# Nanobody substitutions against the methyltransferase TehB

The surface this nanobody covers is made mostly of loops, with a few helical and strand residues among them, and it mixes aromatic and aliphatic side chains with polar groups. It belongs to TehB, a putative S-adenosyl-L-methionine-dependent methyltransferase from Pseudomonadota. All structures and binding effects here are computed, and none is measured.

Target sequence: MNKATYFNEKYGMTVTHSAVVATVEEHGVKPTTALDLGCGQGRNALYLALNGFDVTACDYNPSGVSQLADLAAHENLPMNTLTYDMNQAQIQGEYGLMVATVVFMFLQRERVPAILADMQAHTVSGGYNLIVSAMDTADYPCHMPFSFTFKENELREYYADWEMVEYREEIGSMHARDANGNPVQLKFVTMLARKP

Starting nanobody: QVQLQESGGGLVQAGDSLRLSCAASGRTIEDFLMGWFRQAPGKEREFVAASYGISFYADSVKGRFTISRNNAKNTVYLQMNSLKPEDTAVYYCVAIDISGFDGDGTPSIIDYWGQGTQVTVSS

Predicted complex (target, then binder):
Amino acid sequence: MNKATYFNEKYGMTVTHSAVVATVEEHGVKPTTALDLGCGQGRNALYLALNGFDVTACDYNPSGVSQLADLAAHENLPMNTLTYDMNQAQIQGEYGLMVATVVFMFLQRERVPAILADMQAHTVSGGYNLIVSAMDTADYPCHMPFSFTFKENELREYYADWEMVEYREEIGSMHARDANGNPVQLKFVTMLARKP
Amino acid sequence: QVQLQESGGGLVQAGDSLRLSCAASGRTIEDFLMGWFRQAPGKEREFVAASYGISFYADSVKGRFTISRNNAKNTVYLQMNSLKPEDTAVYYCVAIDISGFDGDGTPSIIDYWGQGTQVTVSS
């Protein structure tokens, strides 16, 4: 069975984010302790657990966290789950891989520097941070009401002392359509960075 | 999939108040950033208010409009006070799925929109 689509096919869940799949399958990051920040229903956490990672999955919404814990238990997948508000910037423990996909857009802008510093401090030496988030750039302004978006090069600058295994700022899309019927476009940043 | 139905629009006088409702079905609004956009004739759709953990407002409506949720009724509200003729627009409810989907590696955001409700403010 394809691990990236197993839960989508069996339960109708959203497939694992392609950047998470690439981290494991293209960049060859080996099983280690992993923290999935803003895990939602667990599309990334469940995939990492299938690949042998020691996963802690957290989200500020306790209902989603409870449902993920039940599903992991049903599938006999070891997983730690907890309710956590990333705005607190108080990660417990240390991790070899931290994942935050499509979650920064909902964080308090004034807290983001502390949140990133906290993630960096609680990543082991040689460990990784994977971040995917929407951007607001001059060429692709973001008109969505996100509480936070990265500016051009901003995420790269936070990780200036880290090894950039992958870094892209690329055009993405929404379901919403413009006046001409084309998908509305905005930029996304995808970063996989390794701590020295 | 979520379906959104707005209600509560109408014709009012400047200075009046109006409350819009957005009833969601299919999924719980707890899974979404819920928001309101509006589109006046001949203009682009513009942001009004949104809620995900905390609430956000366009500068033009701060202090006059309040977004709120009732999770038990799966409904989001927009309380609009001190209405002005420039608030005249079709108001759309939006739900943005925080799980995202990029099946082929192209980044995307999954957003669902209601059909809109007309608000007309006469002077």

Numbering runs sequentially along each chain and follows no antibody scheme. Each step is compared with the parent sequence, meaning the best design up to that point.

## 1. Position 50 in CDR2

A to V at position 50 is predicted to bind worse. The binder's A50 sits against target P145, as do its framework residues F37 and F47. The valine variant has no reliable docked structure; a branched side chain may crowd this shared space. Alanine stays.

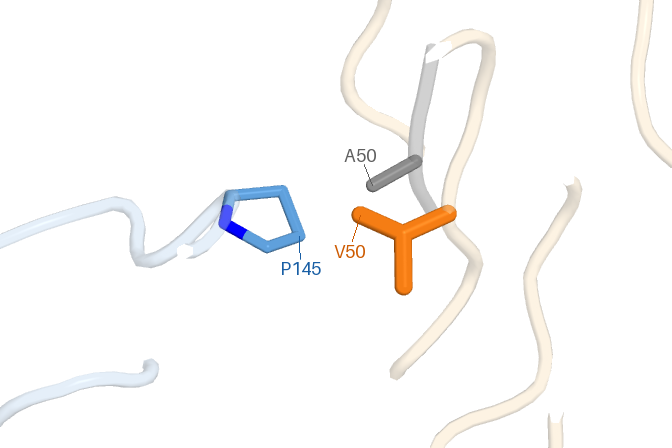
A to V at position 50 beside target P145, with the old side chain gray, the new one orange and target residues blue. Throughout, dashed lines are the polar contacts of just the one model drawn; some don't hold up in repeat predictions, and the text doesn't count them.

## 2. Position 99 in CDR3

S to T at position 99 is predicted to be harmless. Both residues hydrogen-bond to target R43 through the backbone, which probably explains why an added methyl group matters little. Contacts gained elsewhere bring no advantage, and the parent sequence keeps serine.

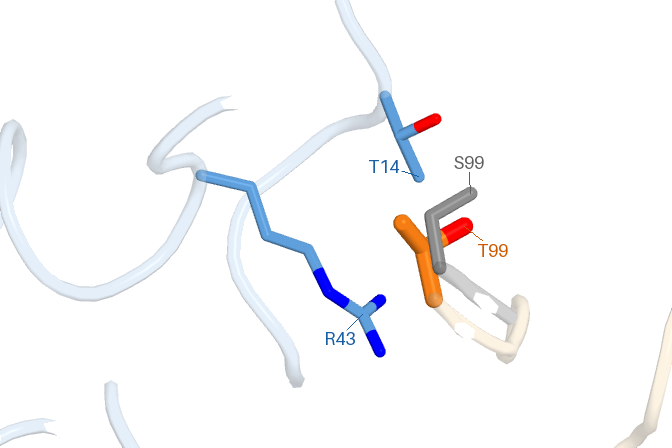
S to T at position 99, with target T14 and R43.

## 3. Position 107 in CDR3

P to R at position 107 comes out level in the prediction. Proline lies against target E170, G172 and F188 and forms a backbone hydrogen bond with S173, whereas arginine only grazes V15 and S173. Binder I109 and D111 lose some packing while F56 and I96 gain contact with target P145, so the changes may cancel. Proline is retained.

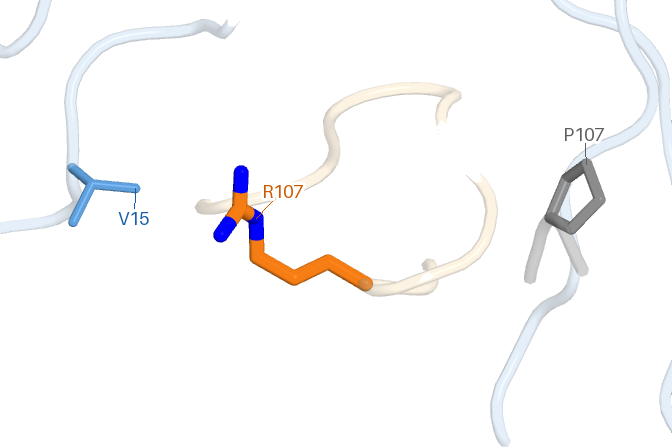
P to R at position 107 near target V15, with the old binder laid onto the new pose.

## 4. Position 96 in CDR3

I to D at position 96 is predicted to bind far worse. Isoleucine rests against target M144, and the aspartate variant cannot be placed with confidence. Burying a carboxylate against nonpolar side chains means stripping away its water with little in return, a likely cause here. Isoleucine stays.

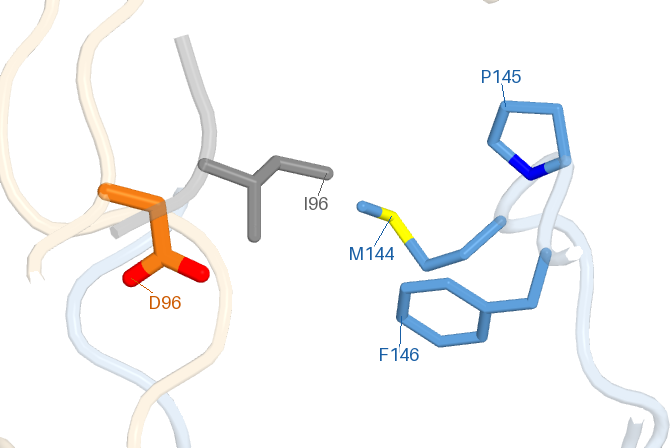
I to D at position 96, with target M144, P145 and F146.

## 5. Position 105 in CDR3

G to R at position 105 comes out far behind in the prediction. The glycine has no consistent target contact and the variant has no dependable pose, so contacts do not explain the loss. Arginine may simply be too large for this part of the loop. It is dropped.

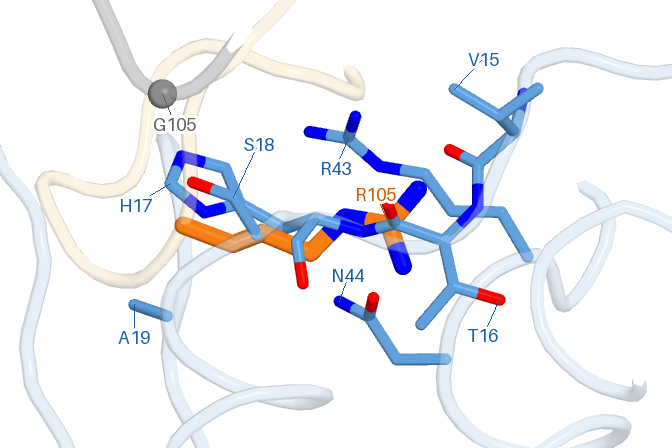
G to R at position 105, with the variant laid onto the earlier design's pose near target V15 to A19, R43 and N44.

## 6. Position 109 in CDR3

I to V at position 109 is predicted to be harmful. Isoleucine nestles among target F146, M174, L186 and F188, while its backbone hydrogen-bonds to S173 and H175. Valine is one carbon smaller and may fill this hydrophobic site less well, though its placement is too uncertain to tell. It is not kept.

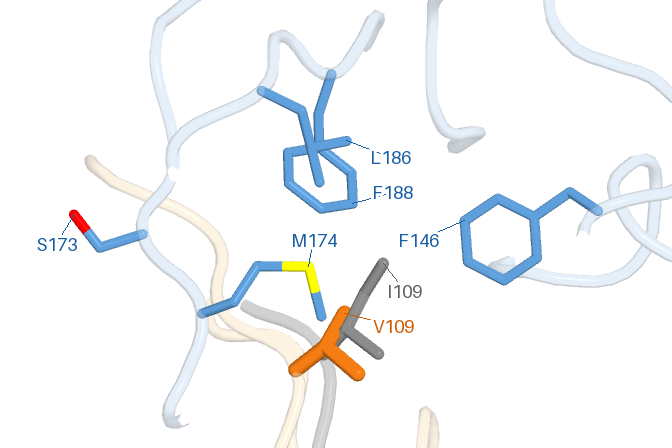
I to V at position 109, with target F146, S173, M174, L186 and F188.

## 7. Position 109 again

I to A at position 109 is also predicted to bind worse, again without a trustworthy pose. Alanine gives up most of the side chain that meets the target's hydrophobic cluster. Together with valine, it suggests that this position needs nonpolar bulk, and isoleucine remains.

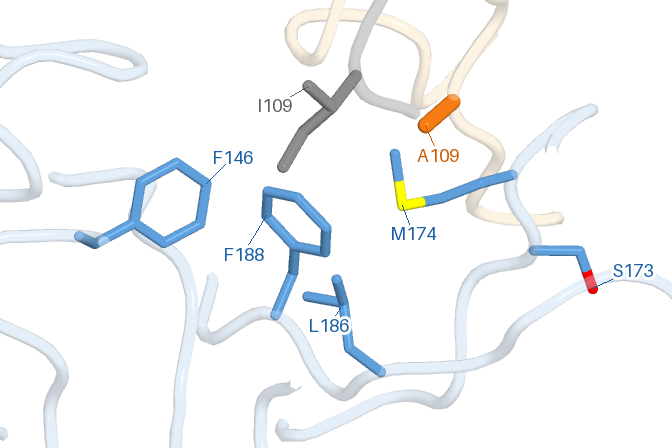
I to A at position 109, with target F146, S173, M174, L186 and F188.

## 8. Positions 54, 56 and 105

I to R at position 54, F to Y at position 56 and G to L at position 105 together come out behind in the prediction. In the parent sequence, I54 brushes target Q108, F56 lies against target S147, and G105 has no stable partner. The variant does not dock convincingly, and no single substitution can be blamed. All are dropped.

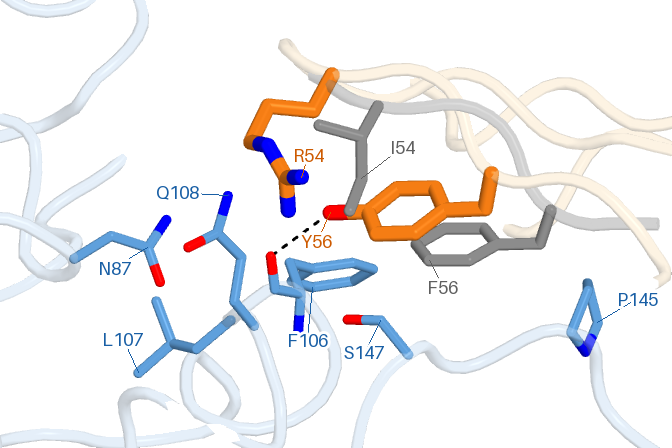
I to R at position 54 and F to Y at position 56, with target N87, F106, L107, Q108, P145 and S147.

## 9. Position 52 in CDR2

Y to K at position 52 is predicted to bind better. Lysine keeps the contact with target F106, plausibly through its hydrocarbon stem. Binder L33 and I96 gain contact with target P145, and the G105 backbone bonds to target S18, although I109 leaves target L186 and D111 loses its bond to target H175. A flexible side chain may let the binder settle differently. K52 joins the parent sequence.

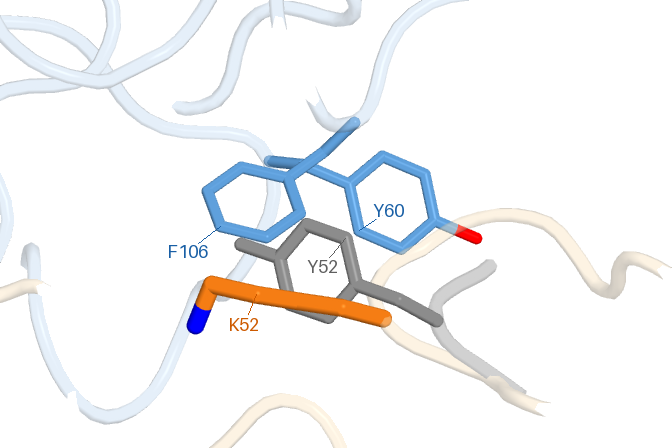
Y to K at position 52, with target Y60 and F106.

## 10. Positions 56, 98 and 111

F to I at position 56, I to T at position 98 and D to M at position 111 together come out far ahead in the prediction. Phenylalanine meets only target S147, but isoleucine also reaches P145 and F146. Threonine keeps target F106 and exchanges V102 for M105 and F146. Methionine gives up the aspartate's hydrogen bond to the target A176 backbone and lies against M144.

Each new side chain touches the target's nonpolar M144 to F146 stretch, so fuller coverage there is a plausible explanation. Their separate contributions are unknown, and all are carried forward.

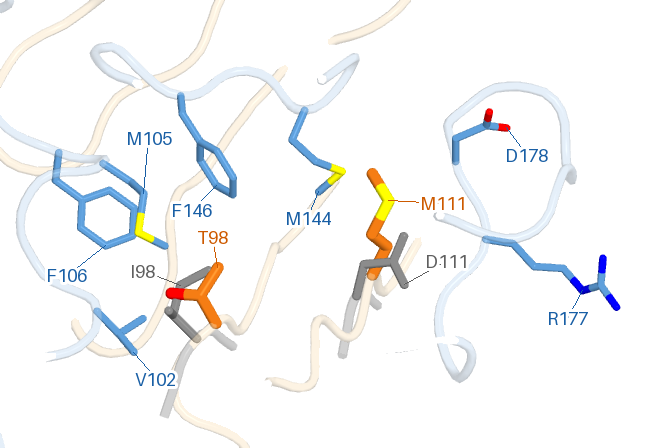
I to T at position 98 and D to M at position 111, with target V102, M105, F106, M144, F146, R177 and D178.

## 11. Position 105 again

G to S at position 105 leaves predicted binding about the same. Glycine's backbone bond to target S18 gives way to a faint contact with S173, and binder F101 and I109 lose some packing. A small residue seems tolerable here, where arginine was costly in an earlier parent sequence. Glycine stays.

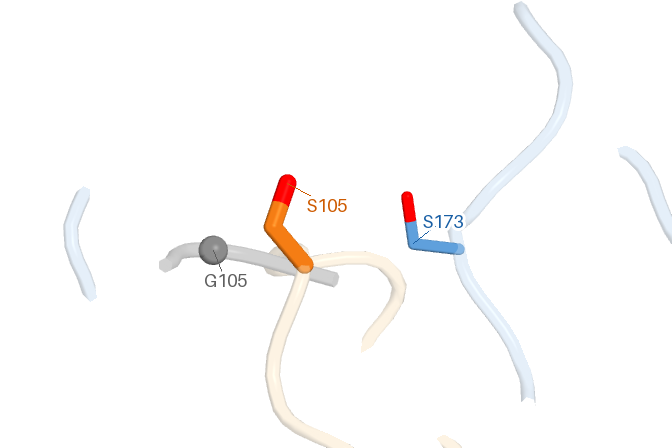
G to S at position 105 near target S173, with the old binder laid onto the new pose.

## 12. Position 53 in CDR2

G to M at position 53 is predicted to be helpful. Glycine scarcely reaches target Y60, whereas methionine lies against Y60, F106 and L107. Its flexible, nonpolar side chain probably fills unused space among them. The binder's K52 backbone gains a hydrogen bond to Y60, while G105 loses its bond to target S18. M53 is adopted.

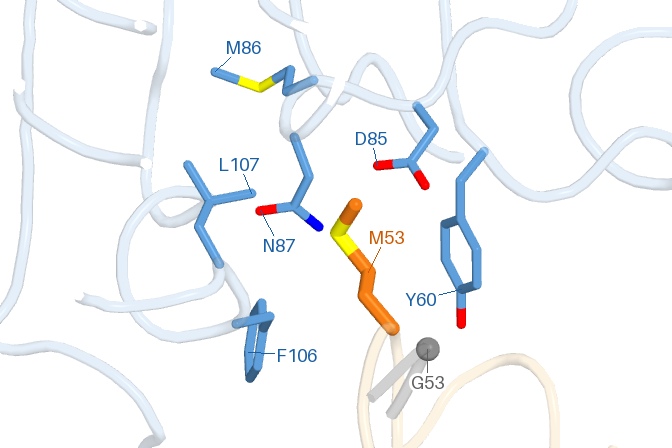
G to M at position 53, with target Y60, D85, M86, N87, F106 and L107.

## 13. Position 30 in CDR1

E to S at position 30 is predicted to be harmless. Glutamate hydrogen-bonds to target N61, which the shorter serine hardly reaches, and binder G105 regains its bond to target S18. The N61 bond may be worth little, or its loss may be offset. Glutamate is retained.

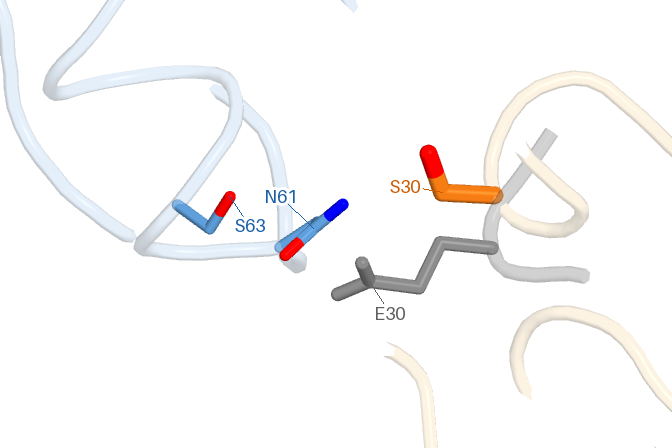
E to S at position 30, with target N61 and S63.

## 14. Position 54 in CDR2

I to K at position 54 comes out behind in the prediction. Isoleucine now touches both target Q108 and S147, while lysine keeps only Q108. A compact, uncharged side chain appears to fit better between them, which is compatible with step 8, where arginine was among the substitutions. Isoleucine stays.

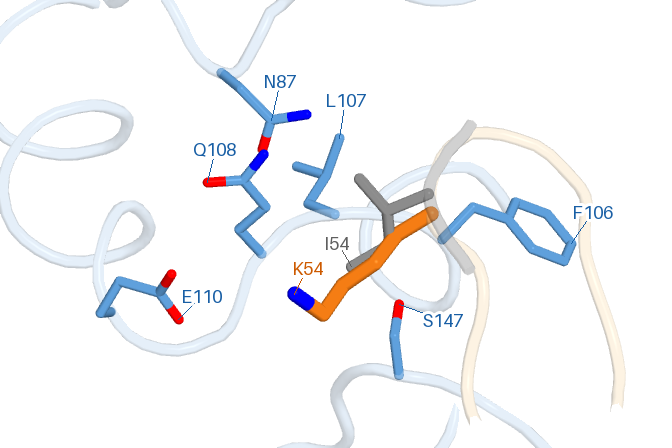
I to K at position 54, with target N87, F106, L107, Q108, E110 and S147.

## 15. Position 107 again

P to R at position 107 is predicted to bind better in this parent sequence, unlike in step 3. Proline's contact with target F188 is lost, and arginine again only skims V15 and S173. The gains lie elsewhere: binder D31 hydrogen-bonds to target N61, and binder F101 meets target V102 and makes a backbone bond to R43. Binder I109 loses target F146.

Proline has fewer contacts to give up than it did in step 3, and removing its ring may let CDR3 rearrange. R107 is carried forward.

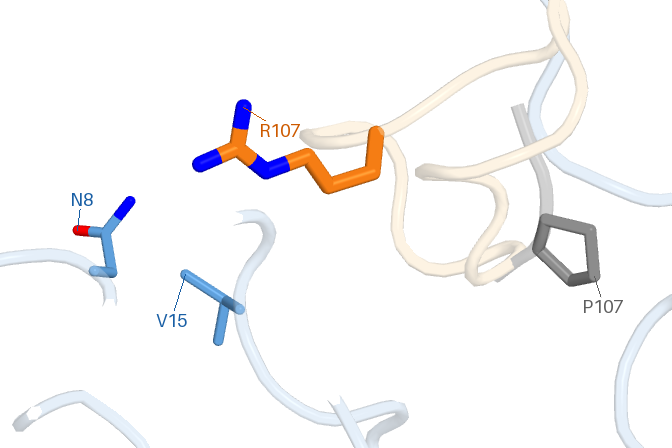
P to R at position 107 near target N8 and V15, with the old binder laid onto the new pose.

## 16. Position 108 in CDR3

S to G at position 108 comes out level in the prediction. Serine touches target M174 and H175 and hydrogen-bonds to the H175 backbone; glycine keeps only a marginal contact with H175. These interactions appear dispensable, but nothing is gained and serine remains.

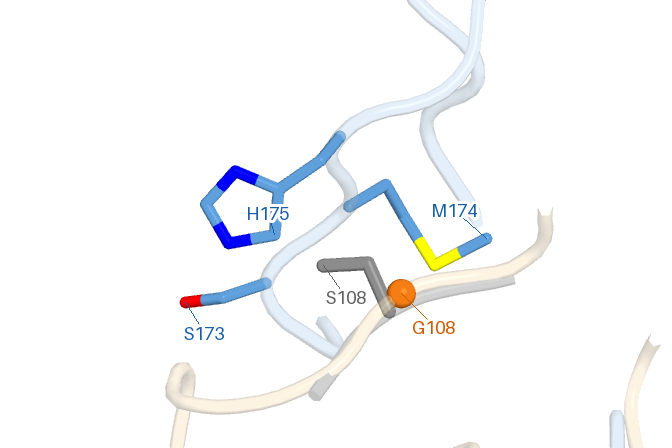
S to G at position 108, with target S173, M174 and H175.

## 17. Position 107 and its side chain

R to H at position 107 is predicted to bind about equally well. Both residues make only glancing contact with target V15 and S173. This supports the inference that step 15 owes more to losing proline than to gaining arginine's charge. Arginine is kept.

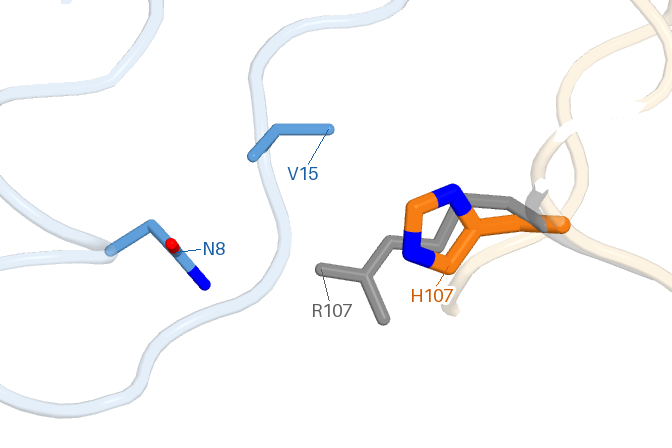
R to H at position 107, with target N8 and V15.

## The resulting design

The best design comes from step 15 and carries K52, M53, I56, T98, R107 and M111. It is predicted to bind far better than the starting nanobody, with a confidently modelled interface.

Final sequence: QVQLQESGGGLVQAGDSLRLSCAASGRTIEDFLMGWFRQAPGKEREFVAASKMISIYADSVKGRFTISRNNAKNTVYLQMNSLKPEDTAVYYCVAIDTSGFDGDGTRSIIMYWGQGTQVTVSS

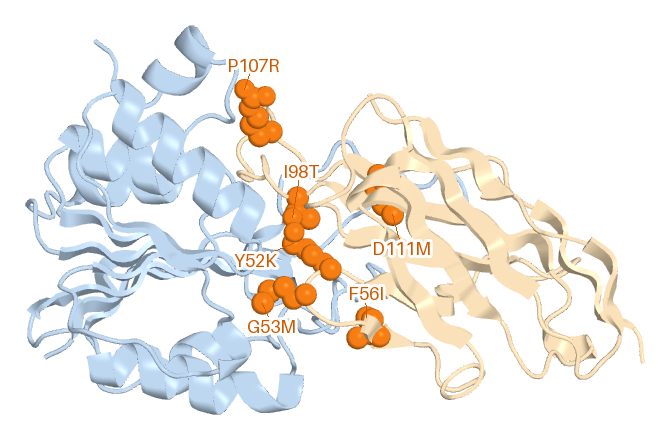
The final complex, with the target pale blue, the binder pale orange and side chains that differ from the start as orange spheres.

## What this target wants from a binder

The predictions favor nonpolar coverage of target M144 to F146, supplied by binder L33, F37, F47, A50, I56, I96 and M111. They also favor covering target F106, with methionine at binder position 53 reaching Y60 and L107 as well, and lysine preferred to tyrosine at 52. I56, T98 and M111 are supported only as a set. Isoleucine is the preferred residue tried at binder 54, against target Q108 and S147, and at 109, against target M174.

On the polar side, the backbone of binder residues 99 to 101 bonds to target R43, and binder D102 bonds to target S18. Binder positions 30, 99 and 108 tolerate the small residues tried, and 107 takes arginine or histidine once the other substitutions are in place.

The predictions argue against a bulkier residue at binder position 50, a positive charge at 54, a negative charge at 96, a large side chain at 105 and a smaller one at 109.